Target, 6-carboxytetrahydropterin synthase from Buchnera aphidicola: MSTTLFRNFRFEAAHKLPYVKKEHKCYFLHGHSFLVRIYVKGKINEETGMVIDYDEIDNAFKPIRLQLNHSYLNVIKGLENPTVEILSRWIWKKLKPRLNALYLVKINETFESGCIYKE

Starting binder, a nanobody numbered sequentially along its chain: EVQLVESGGGLVRAGGSLRLSCAASLRGISFNSVIMGWFRQDPGKEREFVAAILWSVGVTSYPDSVKGRFTISKDNARNAVYLQMNNLKPEDTAVYYCAVLNMRESRYGEFQYWGQGTQVTVSS

The predicted pose of the binder on its target:
Amino acid sequence: MSTTLFRNFRFEAAHKLPYVKKEHKCYFLHGHSFLVRIYVKGKINEETGMVIDYDEIDNAFKPIRLQLNHSYLNVIKGLENPTVEILSRWIWKKLKPRLNALYLVKINETFESGCIYKE
Amino acid sequence: EVQLVESGGGLVRAGGSLRLSCAASLRGISFNSVIMGWFRQDPGKEREFVAAILWSVGVTSYPDSVKGRFTISKDNARNAVYLQMNNLKPEDTAVYYCAVLNMRESRYGEFQYWGQGTQVTVSS
């Protein structure tokens, strides 16, 4: 039996989308509060009752959040074209080595829109 | 309460320079979470983006129409942004507005707070 667990994180960052048309609002500097939901999957440990400790998720994401928060994404290696899709993949690739049970990364760029990324 | 007070507008000949100032009071908003900007508008037209600066790290953005002529800057001590406008042209004539995008409030990348504007007139 397999159970999925999640934690929510938030950061604010500015970015530009350099490959959209210049008339597009995202071509110029703008920013969002990003909601990141990190999903992990595993079996419930019957002794503890947990899939993993939430602290493992929090500790794994902390350095990533510190890099992203209050930043200009386009100067971060790998985020030169920081669409929500590329950001989601970038977070996955940074997080997976630190969090073996990582199942899925979800990012909301707005309340109404976002990206789900998994490998 | 958010208050944005622009100053420095006026009449200038083509080729001249002006420096606009915007004093910002961002009660309840962290400056680390904001982008400050300048927009301009002629009567009957849509507002046009002119310049923006990310307060936290100082990254700037400009459209091609003003790039190389206009410079946005900030003063952390005065909580102010400036727009240095050089080599002014008649087509730069407009009301100029200071604006703030609070990234924590942004749903679509929009600026939410606006000043009252200052008139810039560039004569031939």

The site was built from target strands (E12 to A14, H30 to S33, around T110), loops (K16, K22, F28, L29, H70 to Y72, F111, E112) and the helical K25. The binder's CDR1 and CDR2 mainly faced A14, L29 and the H70 loop, its framework met F28 and K22, and CDR3 ran from E12 across to E112.

All structures and outcomes here were predicted by a model, and none was measured. Each mutant was compared with the parent, the best design up to then. Swaps always refer to the binder.

N32D+L54D replaced a CDR1 asparagine resting on target H70 and a CDR2 leucine packed against target A14 and Y72. It scored far below the parent. D32 made a backbone hydrogen bond to H70, D54 kept only A14, and binder S56 lost its bond to H70. Putting a carboxylate in a hydrophobic patch was probably costly, though either swap could have contributed.

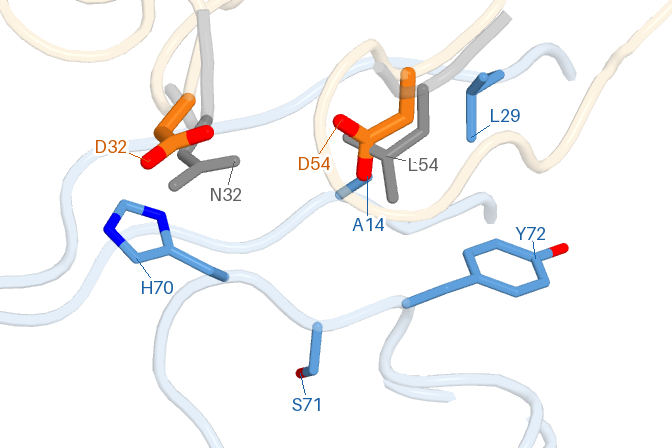
L54D and N32D near target A14, L29, H70, S71 and Y72, with old side chains gray, new ones orange and target residues blue. Only one of the repeated predictions is pictured each time, with dashes for its possible hydrogen bonds; the discussion ignores those that don't recur across predictions.

In S33N+V59I, the CDR1 serine had only grazed target E12 and H70, while the CDR2 valine lay on target Y72. Predicted binding was essentially unchanged. N33 packed on E12 and hydrogen-bonded to H70, and I59 stayed on Y72. A lost bond between binder Y108 and target K25 may have offset any gain.

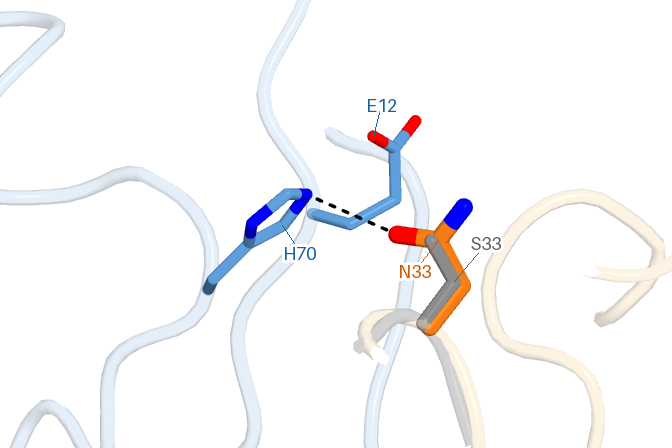
S33N beside target E12 and H70.

R104S+Y108H changed CDR3, where the arginine formed a salt bridge with target E12 and the tyrosine hydrogen-bonded to target E112 and, through its backbone, K25. The mutant scored level with the parent. H108 kept only the K25 bond. S104 and binder S33 both hydrogen-bonded to E12, which suggested that neutral donors could stand in for the salt bridge.

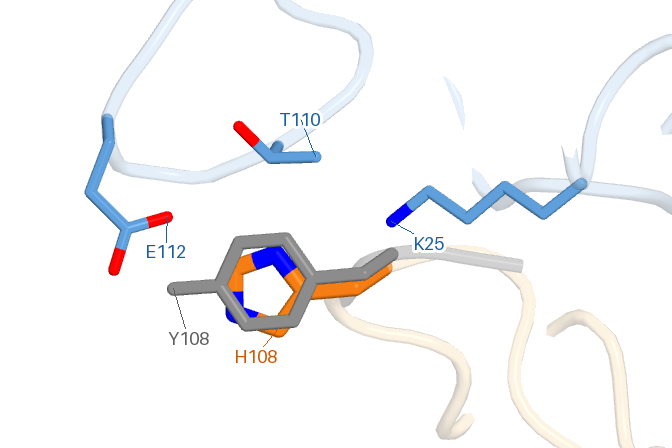
Y108H with target K25, T110 and E112.

I53P+S106V swapped a CDR2 isoleucine that hardly reached target L29 and a CDR3 serine bonded to the backbone of target G31. The calculation strongly disfavored it. No reliable binding pose emerged, so there were no contacts to read. Proline may have distorted the start of CDR2, and valine had no hydroxyl to offer G31.

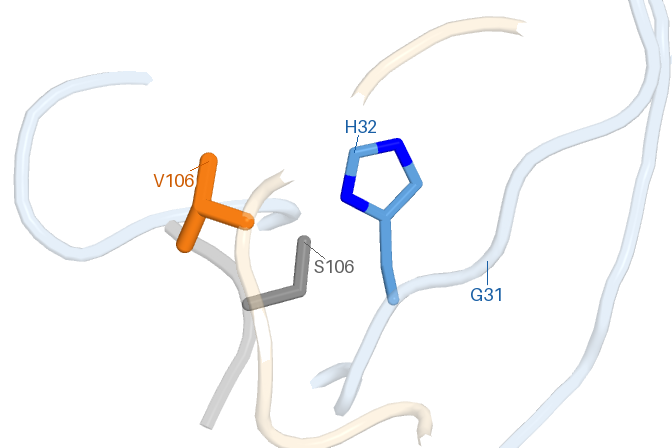
S106V near target G31 and H32.

M103H+R104H altered the E12 salt bridge and its CDR3 neighbor, a methionine that packed against target E12, A13, A14, G31 and H32 and paired backbones with target S33. Predicted binding was much weaker. H103 kept most of this but lost A13, and H104 hydrogen-bonded to E12. A rigid, polar ring may have fitted the recess less well than a flexible methionine.

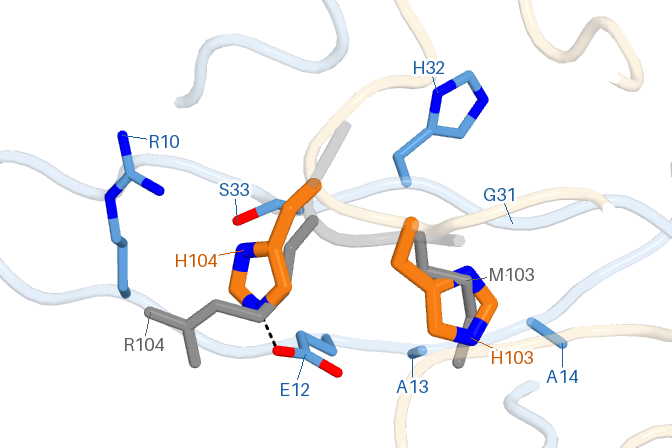
M103H and R104H among target R10, E12, A13, A14, G31, H32 and S33.

I53L+M103R revisited that well-packed methionine and the isoleucine at the fringe of target L29. It was computed to be highly unfavorable, and the model could not place the binder with confidence. Forcing a long, charged side chain against the target's alanines was a plausible cause, although I53L was not tested separately.

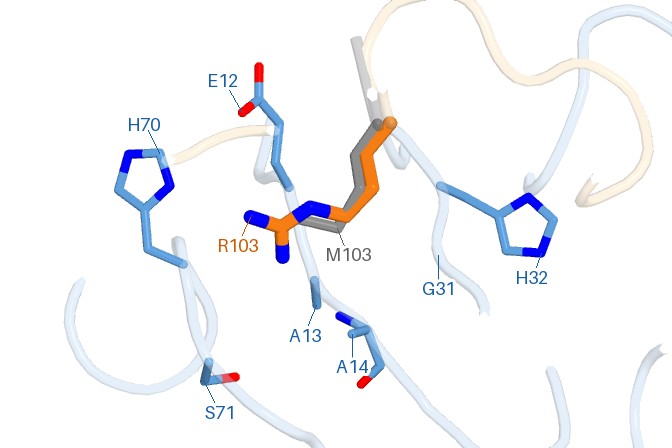
M103R with target E12, A13, A14, G31, H32, H70 and S71.

V34I+F111Y changed a CDR1 and a CDR3 residue, neither in steady contact with the target. It scored above the parent and replaced it. The new side chains made no steady contact either. Binder T60 gained a backbone hydrogen bond to target K16, while binder L101 and S106 lost their hold on target H30 and G31. The contacts did not explain the gain, which may have come from how the loops were supported.

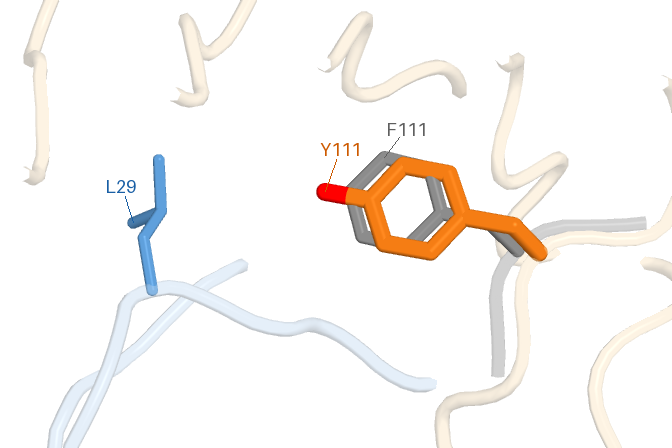
F111Y and target L29.

A52Y+R104H replaced a CDR2 alanine lying just off target L29, along with the arginine paired with target E12. The result fell far below the new parent. Y52 packed on L29 and H104 hydrogen-bonded to E12, but the T60 bond to target K16 went, as did the packing of binder P63 on target F28. The bulky tyrosine may have pushed that side away, though R104H could also have cost something.

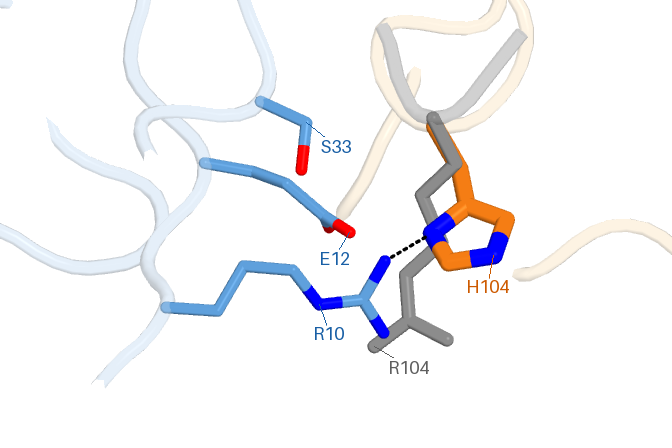
R104H next to target R10, E12 and S33.

R104A+Y108H took out the same arginine and the tyrosine then bonded to target E112. The calculation had no real preference between mutant and parent. Both new residues made only glancing contact, and binder S33 again picked up a hydrogen bond to target E12. The salt bridge thus looked dispensable, at least alongside Y108H.

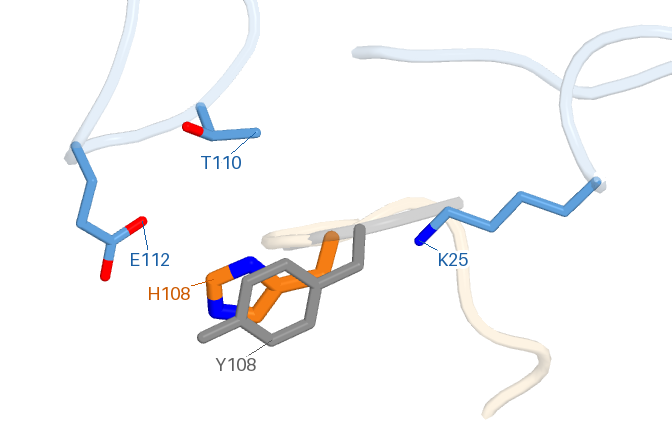
Y108H near target K25, T110 and E112.

L54V+L101I put beta-branched residues in place of the leucine on target A14 and Y72 and a CDR3 leucine that skimmed target G31. Predicted binding was weaker. V54 traded Y72 for target L29, and I101 packed on target H30. Binder T60 and S61 lost their hydrogen bonds to K16 and L29, so CDR2 had perhaps settled differently around the shorter side chain.

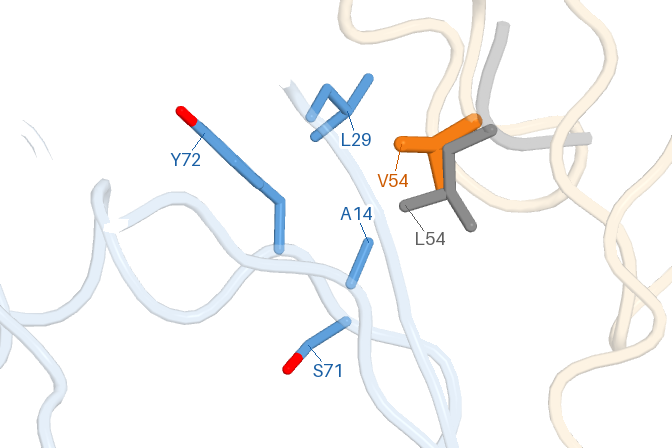
L54V with target A14, L29, S71 and Y72.

N32L+R107N changed the asparagine on target H70 and a CDR3 arginine that only brushed target T110. The calculation favored it, and it became the parent. L32 packed on H70 and added a backbone hydrogen bond to it. N107 packed on target T110 and F111 and hydrogen-bonded to E112 and the F111 backbone. A short amide seemed well matched to that loop's polar groups, although the credit could not be split between the swaps.

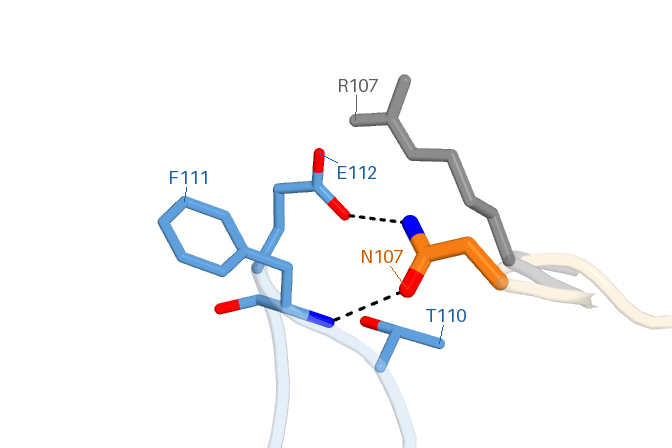
R107N against target T110, F111 and E112.

L32F+L54P replaced the new leucine on target H70 and the one on target A14 and Y72. This was computed to be very unfavorable. F32 still packed on H70 but without the backbone bond, and P54 exchanged Y72 for L29. Binder T60 lost target K16, and distant N107 lost part of its grip, suggesting that a stiffened CDR2 or the larger ring had shifted the whole binder.

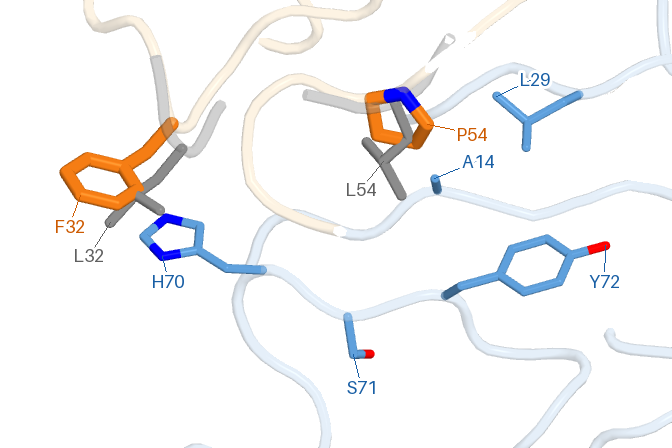
L54P and L32F near target A14, L29, H70, S71 and Y72.

L54I+S56P paired another change to the leucine on A14 and Y72 with removal of a CDR2 serine bonded to the backbone of target H70. It scored well below the parent. I54 kept both partners and added L29, while P56 could only pack on H70. Binder T60 and S61 lost their hydrogen bonds and P63 left target F28, so a reshaped loop probably outweighed the extra local packing.

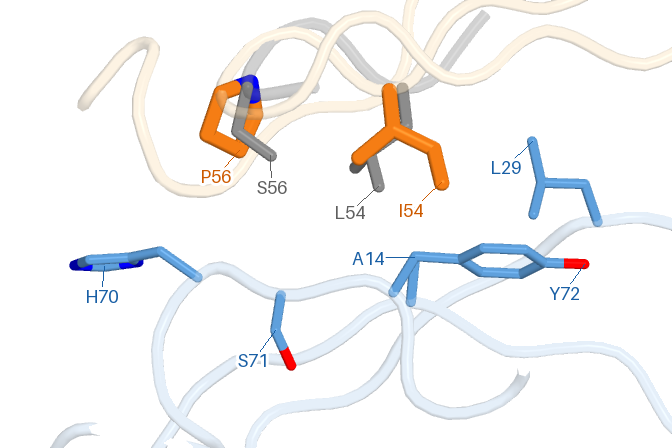
L54I and S56P with target A14, L29, H70, S71 and Y72.

L54P+N107Y changed that leucine together with the asparagine bonded to target F111 and E112. Predicted binding became far weaker. P54 again left Y72 for L29, the T60 and S61 bonds vanished, and Y107 merely grazed target H32 and T110. Both sides of the interface appeared to have suffered.

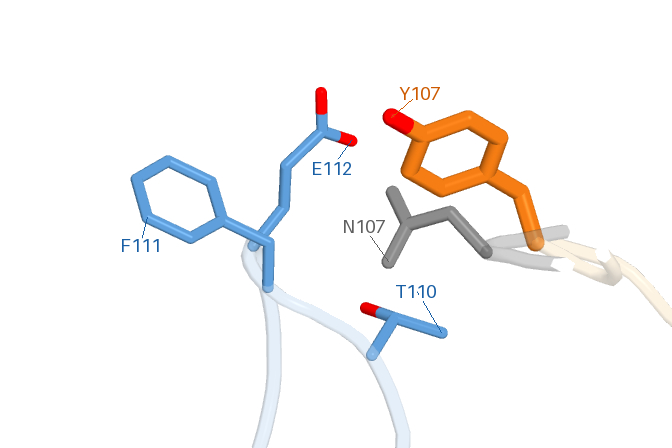
N107Y near target T110, F111 and E112.

T60N+N107Y combined the same CDR3 swap with one at the CDR2 threonine whose backbone bonded to target K16. The calculation disfavored it. N60 preserved that bond, as a main-chain contact would allow. Y107 packed on target F111 but made neither of the asparagine's hydrogen bonds, which made it the likelier cause.

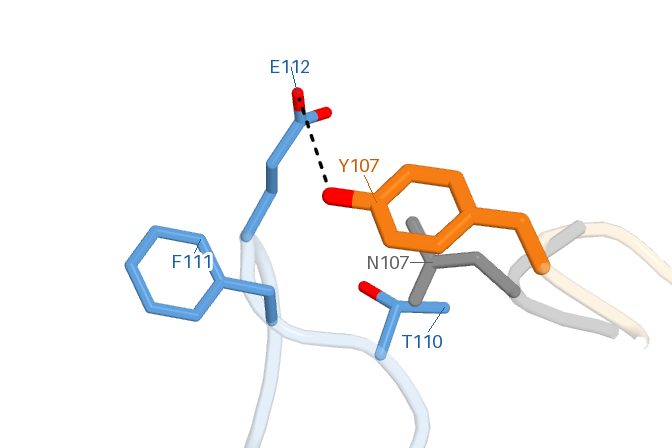
N107Y alongside target T110, F111 and E112.

V57L+Y108H lengthened a CDR2 valine that scarcely touched target H70 and Y72, and replaced the tyrosine packed and bonded against target E112. Predicted binding was stronger, and both swaps were carried forward. L57 reached target S71, while H108 kept the E112 bond, packed on T110 and made a backbone bond to K25. These apparently made up for the loss of the L32 and S56 bonds to H70 and of L54's contact with Y72. Y108H had given no gain in its earlier pairings, so the benefit may have depended on L57 or on the changed parent.

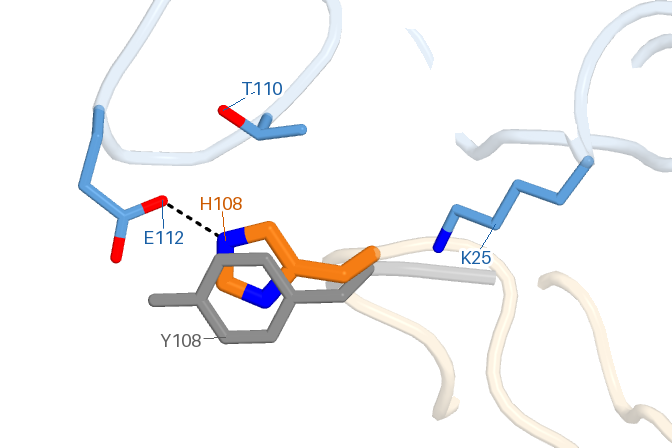
Y108H facing target K25, T110 and E112.

S61Q+L101Q replaced a CDR2 serine that packed on target L29 and bonded to its backbone, plus the leucine near target G31. It scored below the parent. Q61 bonded to the backbones of target Y27 and L29 and packed on F28 and L29, and Q101 bonded to the G31 backbone. However, binder T60 lost K16 and H108 lost K25, so making room for the glutamines may have cost more than their bonds returned.

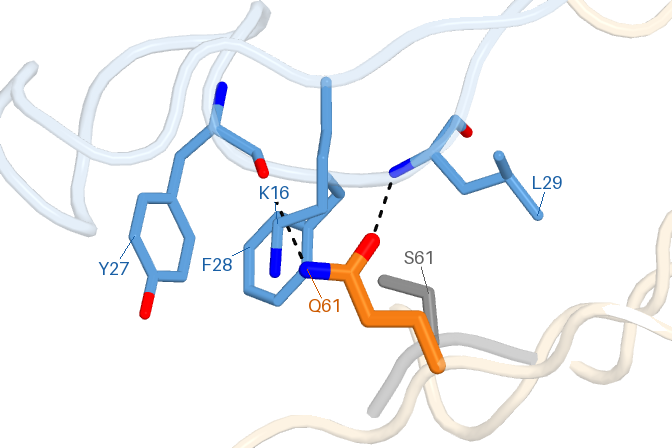
S61Q with target K16, Y27, F28 and L29.

S61V+G109D changed that serine and a CDR3 glycine at the edge of target G31. The calculation came out heavily against it. V61 packed on target K16 and L29 but could not make the serine's hydrogen bond. D109 packed on target K25 and H30 and bonded to H32, while binder N107 lost T110 and E112, and T60 lost its K16 bond. The missing hydroxyl and crowding at the former glycine were both plausible causes.

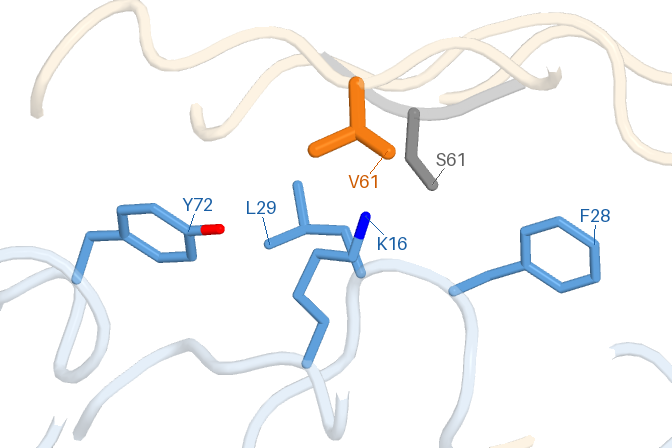
S61V near target K16, F28, L29 and Y72.

The best design overall was N32L+V34I+V57L+R107N+Y108H+F111Y, which scored far above the start and had a confidently predicted interface: EVQLVESGGGLVRAGGSLRLSCAASLRGISFLSIIMGWFRQDPGKEREFVAAILWSLGVTSYPDSVKGRFTISKDNARNAVYLQMNNLKPEDTAVYYCAVLNMRESNHGEYQYWGQGTQVTVSS

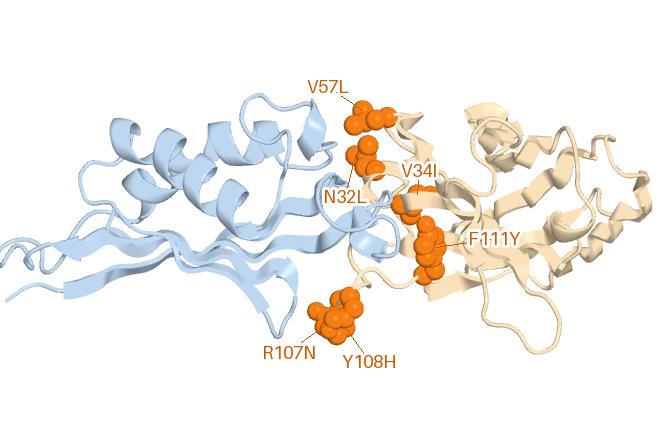
The final complex, with the target pale blue, the binder pale orange and side chains that differ from the start as orange spheres.

Since the swaps came in pairs, the preferences at single positions remained inferences. The predictions favored hydrophobic cover for the target's nonpolar surfaces: binder L32 on H70, L54 on A14, L57 on S71, V59 on Y72, I35 on L29 and H30, F49 and P63 on F28, and a flexible M103 against A13 and G31. Every mutant that replaced L54 or M103 scored lower.

At the polar spots they favored compact hydrogen-bonding residues: S61 for the target's L29 backbone, and N107 and H108 for its T110 to E112 stretch. The T60 backbone bond to target K16 was worth watching, because most mutants that scored lower after it appeared had lost it. D64 kept its salt bridge to target K22 but was never varied, while the one from R104 to target E12 seemed optional.

The predictions argued against charge at binder 54 or 103, proline in CDR2, aromatic bulk at 32, 52 or 107, and replacing S61 or G109. They tended to disfavor new local contacts that came at the expense of hydrogen bonds elsewhere.